# Fitting a two-helix minibinder to a phasin domain

The starting design is a 92-residue minibinder whose two helices lie against the helices of its target, a phasin domain-containing protein from Hyphomicrobiales. All structures here are modeled, so every effect on binding is a prediction and not a measurement.

Target sequence: MSTEDKVEAAPDLQQQQLDALNQANKQQLEALSQQRELAMESAKYWDTMAKQAAAGLPEGQAAALPPRVSSTVLTEAHFTYLESVLKAQVDFIRTLVTSGDK

Starting design: SKKELIKQLKQRIKEHKIHIRFLKGINKLYKEYIKFLKAEKKKAKKDKKKRKELKKKIEKVKKRIRELKEFIKLTEAKKEFFKSLLKKVEKS

Backbone model:
């Protein structure tokens, strides 16, 4: 007869929590955007200093160093990953309402 | 399903841990950049224009560090929320 009696428990509380999470996600996307430029600048500086330090080593010691991965490349990849993660969290938060209904 | 929801929540918690680790790494980059900028400022004692530019850059990086600390706090709070939700789902 009625199958919705489980669905009506505390829907306003769930919505408030989901709204707060979505606001946090939007806030973090903006903060990530604001962080990107100077973080990339700092990573470029770090790459420059690592290059200069390697150039100052005796030739045999410099050749023994493993190939290094650019801090700039790694930092850019992490920003791209985090942007996609935050966007996916918006979608996941939306499904929390529907999974609670199930 | 309950099992799929548990899997999704565990994945979200893992993502937050990775996120926090990255943000702490950026904080390290900023702190090293500030050390460099302060050293350059000391070298430029005779150049008022360069010292002023370096001072502005240092303050900008310090502002980003403060913003980053709030970013980390928010990410930790979100992680704890998902951990709490996971416990509720496992209990039901």
């Amino acid at each position: 007869m009625s199958t919705e009696d489980k669905v009506e428990a505390a829907p306003d509380l769930q919505q408030q929590q989901l709204d707060a999470l979505n606001q946090a996600n939007k806030q973090q996307l903006e903060a990530l955007s604001q962080q990107r430029e100077l973080a990339m600048e700092s990573a470029k500086y770090w790459d420059t200093m690592a290059k200069q330090a390697a150039a100052g080593l005796p030739e045999g010691q410099a050749a023994a160093l493993p190939p290094r991965v650019s801090s700039t490349v790694l930092t850019e990849a992490h920003f791209t990953y985090l942007e996609s993660v935050l966007k996916a969290q918006v979608d996941f938060i939306r499904t929390l309402v529907t999974s609670g209904d199930k | 399903s309950k099992k799929e929801l548990i899997k999704q929540l565990k994945q979200r918690i893992k993502e937050h841990k990775i996120h926090i680790r990255f943000l702490k790494g950026i904080n390290k980059l900023y702190k090293e950049y500030i050390k460099f900028l302060k050293a350059e400022k000391k070298k430029a004692k005779k150049d008022k224009k360069k010292r002023k530019e370096l001072k502005k850059k240092i303050e900008k990086v310090k502002k980003r560090i403060r913003e980053l600390k709030e970013f980390i706090k928010l990410t930790e709070a979100k992680k704890e929320f998902f951990k709490s939700l996971l416990k509720k789902v496992e209990k039901s």

The binder's first helix runs from target F92, past target L82 and F79, to target Y45 and W46. Its second helix returns along target L38, Q35, Q28 and L21. Each variant edits the current lead, initially this design, and is compared with it.

## Contacts along both helices

What happens with R12F and L74T together? Binder R12 rests against target F92, and binder L74 against target A24 and Q28. The variant is predicted to bind more tightly and becomes the current lead. F12 meets both target Q89 and F92, while T74 only grazes target Q28. An aromatic ring plausibly suits the exposed phenylalanine better than a charged arginine does, though either edit could be responsible.

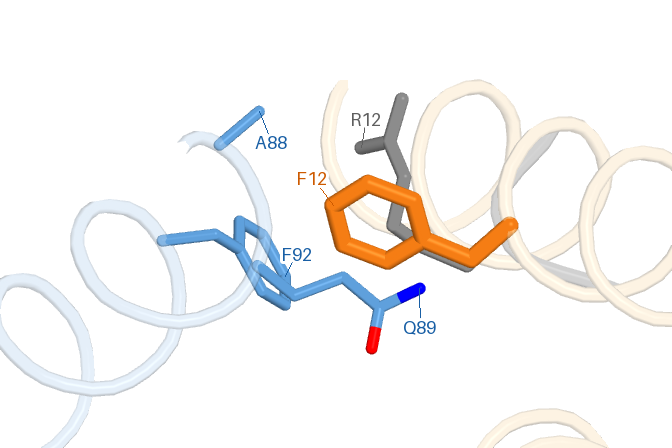
R12F with target A88, Q89 and F92, showing the old side chain in gray, the new one in orange and target residues in blue. Dashes in these pictures mark polar contacts in a single prediction; the text counts only contacts that most of the models share.

How do F22V and K57H fare? Binder F22 touches target T75, H78, F79 and L82, and binder K57 forms a salt bridge with target E41. The pair is predicted to be neutral, so the lead stands. V22 retains target H78 and L82, and H57 hydrogen-bonds to target E41. Binder I26 shifts onto target F79, perhaps compensating for the lost ring.

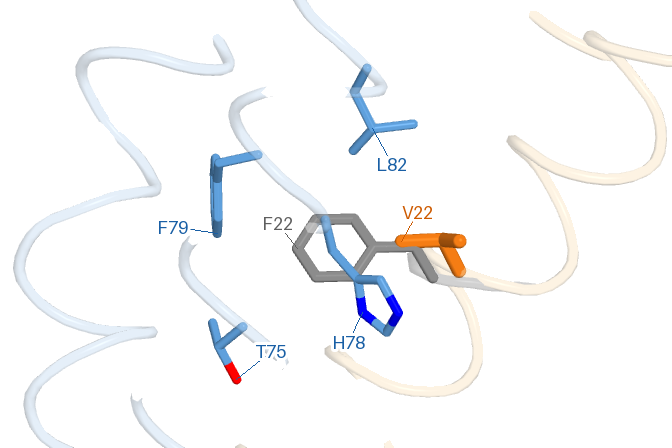
F22V with target T75, H78, F79 and L82.

What about L9Y with I26V? Binder L9 contacts target F92, and binder I26 contacts target A39. These edits are predicted to boost binding, and both are carried forward. Y9 stays on target F92, V26 meets target F79 instead, and binder F71 reaches target L82. A second new ring near target F92 may help, as may the smaller valine letting the helices settle differently.

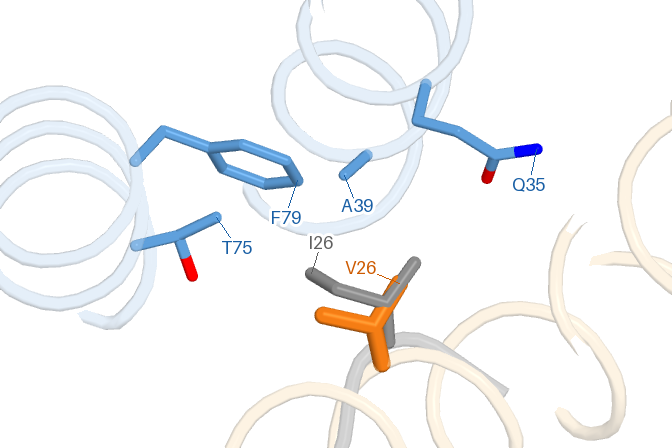
I26V with target Q35, A39, T75 and F79.

## The target's amide side chains and their neighbors

How does the lead respond to L5E and K78H? Binder L5 lies against target F92 and L96, while binder K78 touches target L21 and hydrogen-bonds to target N25 and Q28. The variant is predicted to bind far more weakly and is dropped. E5 keeps only target L96, and H78 retains the bond to target N25 but not to Q28. Both a charge beside a hydrophobic patch and the loss of lysine's reach could be costly.

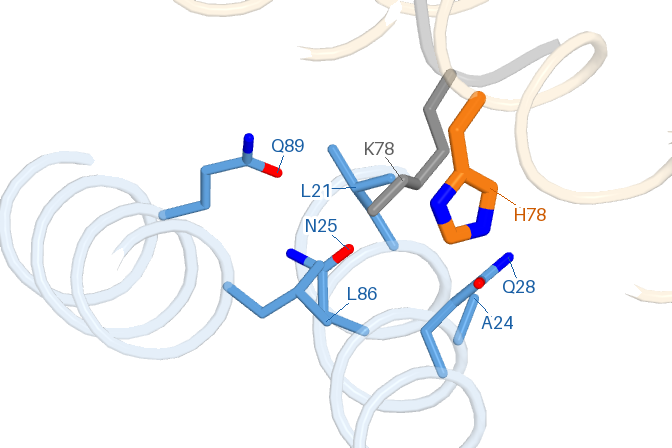
K78H with target L21, A24, N25, Q28, L86 and Q89.

What does L68N do alone? Binder L68 sits against target Q35. The edit is predicted to be strongly deleterious and is not kept. N68 does hydrogen-bond to target Q35, but binder H19 and V26 lose contacts elsewhere. Leucine's nonpolar bulk probably supports the fit in a way that a small amide, which must shed water to bond, cannot.

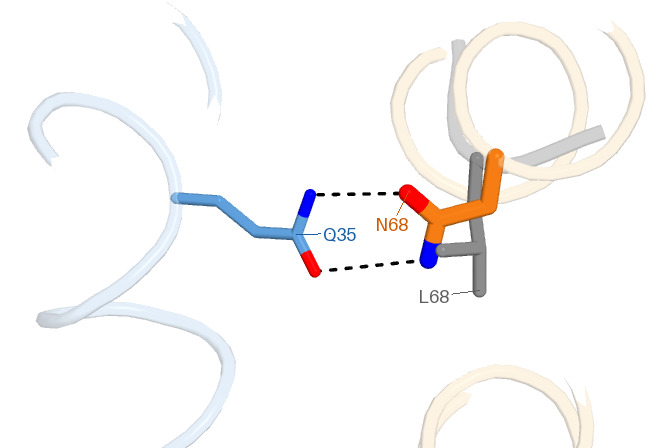
L68N with target Q35.

Where do Y33F and K78S take the design? Binder Y33 touches target E41, S42 and Y45, hydrogen-bonding to E41, and binder K78 bonds to target N25 and Q28. Together the edits are predicted to diminish binding sharply, and the lead stays. F33 keeps the packing without the bond, while S78 scarcely reaches the target. With two replacements of K78 now in much poorer variants, suspicion falls on losing the lysine, although neither isolates it.

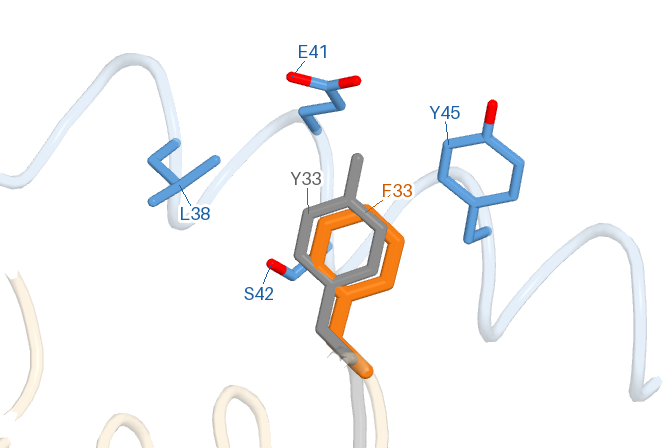
Y33F with target L38, E41, S42 and Y45.

What comes of H16I and Y30H? Binder H16 just brushes target Q89, and binder Y30 hydrogen-bonds to target Q35 while covering target L38 and A39. Binding is predicted to be about unchanged, so neither is adopted. I16 remains marginal. H30 keeps the packing and bonds to target S42 instead, suggesting that the link to target Q35 is replaceable.

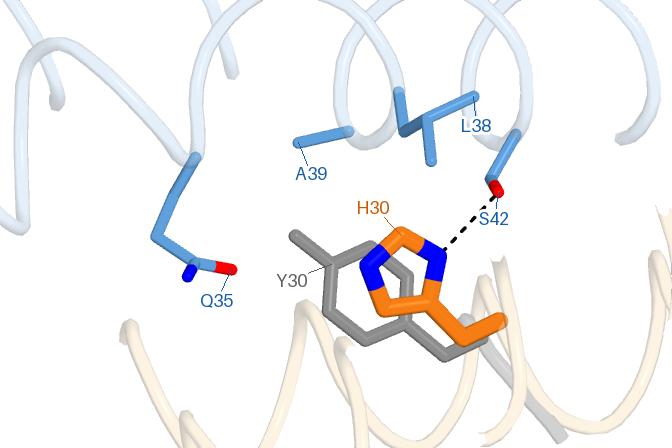
Y30H with target Q35, L38, A39 and S42.

## The two ends of the interface

What is the effect of E32V? Binder E32 leans on target W46. The edit is predicted to be neutral and is left behind. V32 touches both target Y45 and W46, but extra nonpolar contact at this edge apparently adds little.

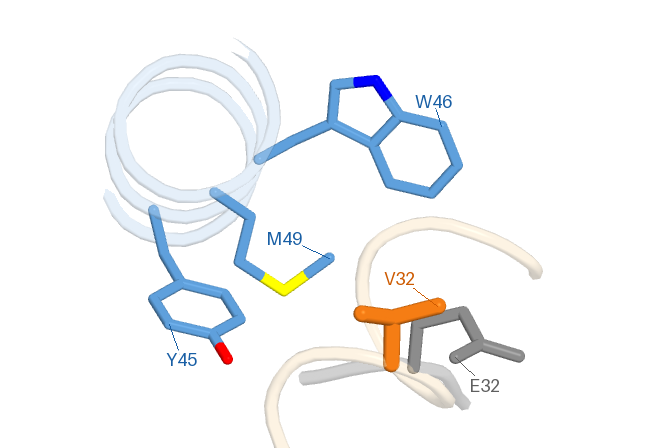
E32V with target Y45, W46 and M49.

And F81I, at the opposite end? Binder F81 lies on target Q17 and L21. This edit is predicted to be beneficial, and the variant becomes the current lead. I81 keeps the same partners, while binder K78 gains contact with target A24 and a hydrogen bond to target Q89, and binder S84 bonds to target Q17. The smaller hydrophobic side chain may let this stretch of helix seat more closely.

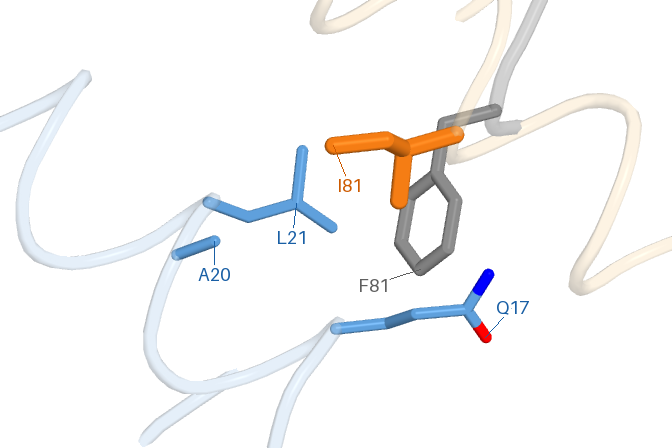
F81I with target Q17, A20 and L21.

How do L29F and K88H compare with this lead? Binder L29 contacts target S42, A43 and W46, and binder K88 hydrogen-bonds to target Q17. The variant is predicted to bind about as tightly and is not taken forward. F29 trades target S42 for S71, and H88 bonds to target Q14 instead. Each seems to swap one contact for a comparable one.

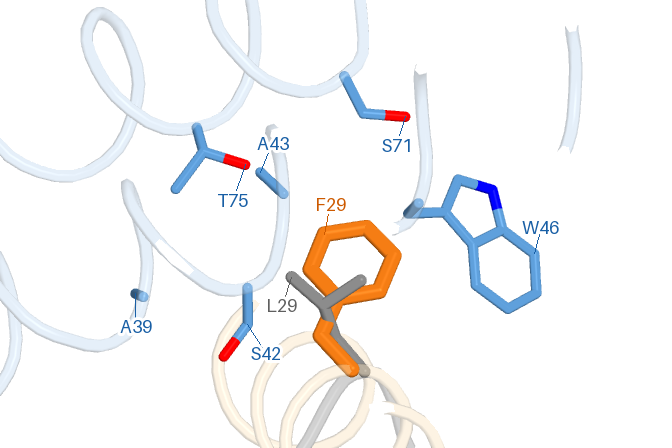
L29F with target A39, S42, A43, W46, S71 and T75.

What follows from Y33K and F36A? Binder Y33 bonds to target E41 and touches target S42 and Y45, with binder F36 also on Y45. The predicted effect is neutral, leaving the lead in place. K33 contacts only target L38, A36 hardly reaches target Y45, and binder K57 loses its salt bridge. This corner probably contributes little, which further implicates K78S in the earlier Y33F variant.

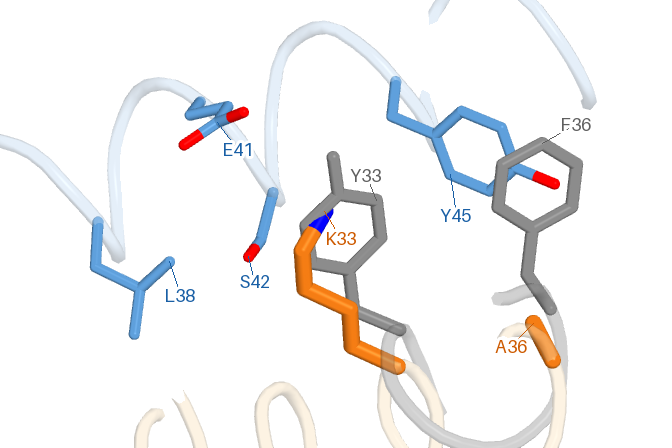
Y33K and F36A with target L38, E41, S42 and Y45.

What if L29S and E32W are combined? Binder L29 and E32 both touch target W46, and L29 also meets target S42 and A43. No appreciable change in binding is predicted, and the lead is retained. S29 hydrogen-bonds to target S42, while W32 finds no lasting partner. Covering target W46 therefore looks optional.

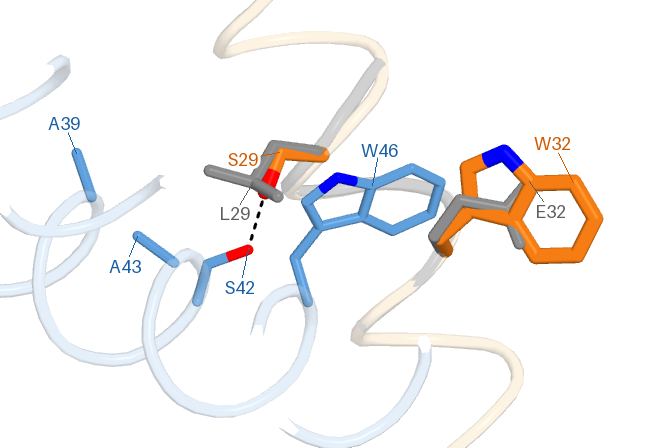
L29S and E32W with target A39, S42, A43 and W46.

## The middle of the interface

How does Y30F behave alongside L68N? Binder Y30 hydrogen-bonds to target Q35 and the backbone of target A39, also touching target L38 and S42, while binder L68 rests on target Q35. The variant is predicted to bind much more weakly and is discarded. F30 keeps contact with target A39 and S42 but loses the bonds, and N68 again bonds to target Q35. Since L68N alone was costly in an earlier lead, it is the likelier cause.

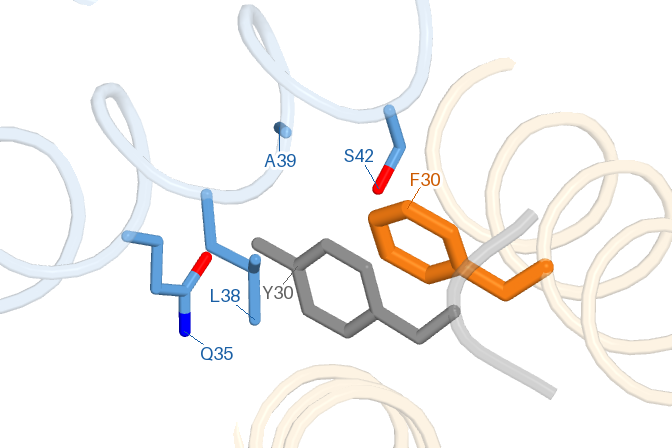
Y30F with target Q35, L38, A39 and S42.

What does Y30S do by itself? It removes that same binder tyrosine from target Q35, L38, A39 and S42. The edit is predicted to be neutral and is not kept. S30 bonds to target S42, while binder V26, L68 and F71 pick up target A39, L38 and Q35, respectively. Neighbors appear able to fill in for the ring.

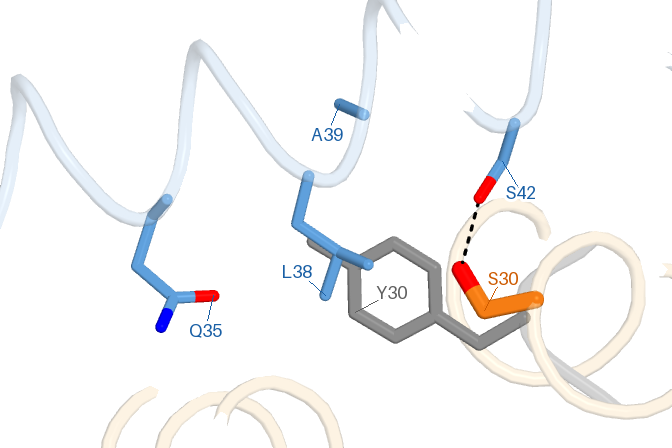
Y30S with target Q35, L38, A39 and S42.

What results from H19N and K88Q? Binder H19 contacts target Y81, L82 and V85, and binder K88 bonds to target Q17. Predicted binding holds steady, so the lead does too. N19 keeps target L82 and bonds to target H78, while Q88 preserves the bond to target Q17. Neutral amides seem adequate at both positions.

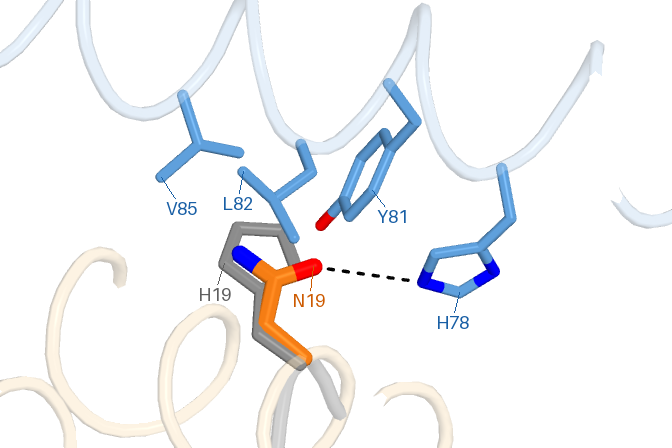
H19N with target H78, Y81, L82 and V85.

How do R64M and F71K turn out? Binder R64 touches target Q34 and L38, with a backbone hydrogen bond to target Q35, and binder F71 nestles among target Q28, A31, L32 and L82. The pair is predicted to diminish binding greatly and is set aside. M64 keeps the packing but not the bond, and K71 touches only target Q35. Vacating a largely hydrophobic pocket is the likeliest cause, though R64M may contribute.

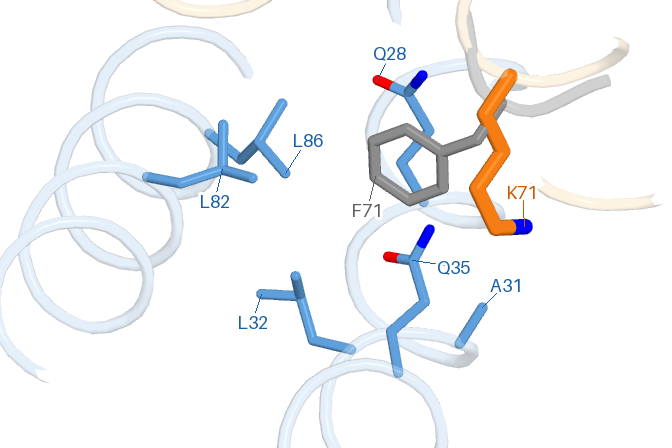
F71K with target Q28, A31, L32, Q35, L82 and L86.

What does E15Q change? Binder E15 lies against target V85. The edit is predicted to be neutral and is not adopted. Q15 makes the same contact, so the charge seems unimportant. Binder K78 loses its bond to target Q89 without evident cost, so that bond may not explain the gain from F81I.

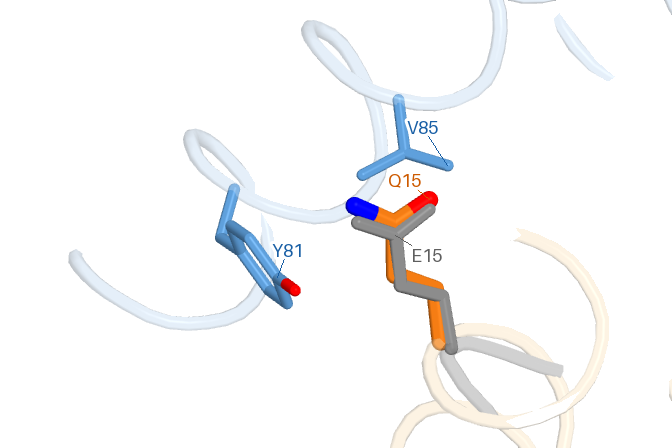
E15Q with target Y81 and V85.

## What this target wants from a binder

The best design carries L9Y, R12F, I26V, L74T and F81I, and is predicted to bind far more tightly than the starting design.

Final design: SKKELIKQYKQFIKEHKIHIRFLKGVNKLYKEYIKFLKAEKKKAKKDKKKRKELKKKIEKVKKRIRELKEFIKTTEAKKEIFKSLLKKVEKS

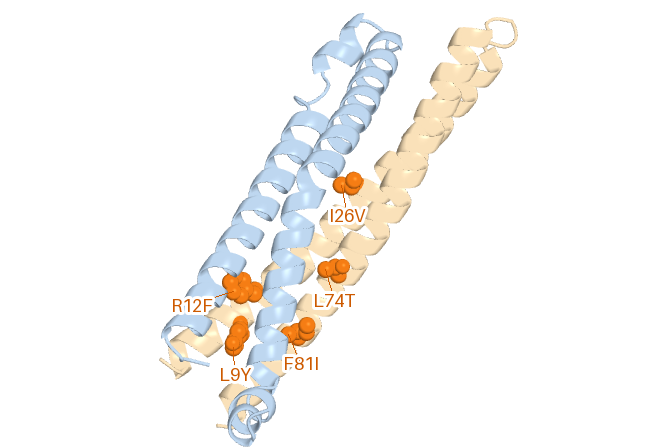
The final complex, with the target in pale blue, the binder in pale orange and side chains that differ from the start as orange spheres.

On the first helix, the predictions favor aromatic side chains at binder positions 9 and 12 beside target F92, and valine at 26 near target F79, though each arrived with another edit. On the second, they favor leucine at 68 against target Q35, phenylalanine at 71 among target A31, L32 and L82, lysine at 78 reaching target N25 and Q28, and isoleucine at 81 against target Q17 and L21. The evidence is most direct for 68 and 81, which were edited alone.

Binder positions 29, 30, 32, 33 and 36 appear tolerant, so extra contact around target Y45 and W46 promises little. The predictions argue against trading the leucine at 68 for asparagine, even to gain a hydrogen bond, and more tentatively against shortening the lysine at 78 or placing a charge at 5 or 71.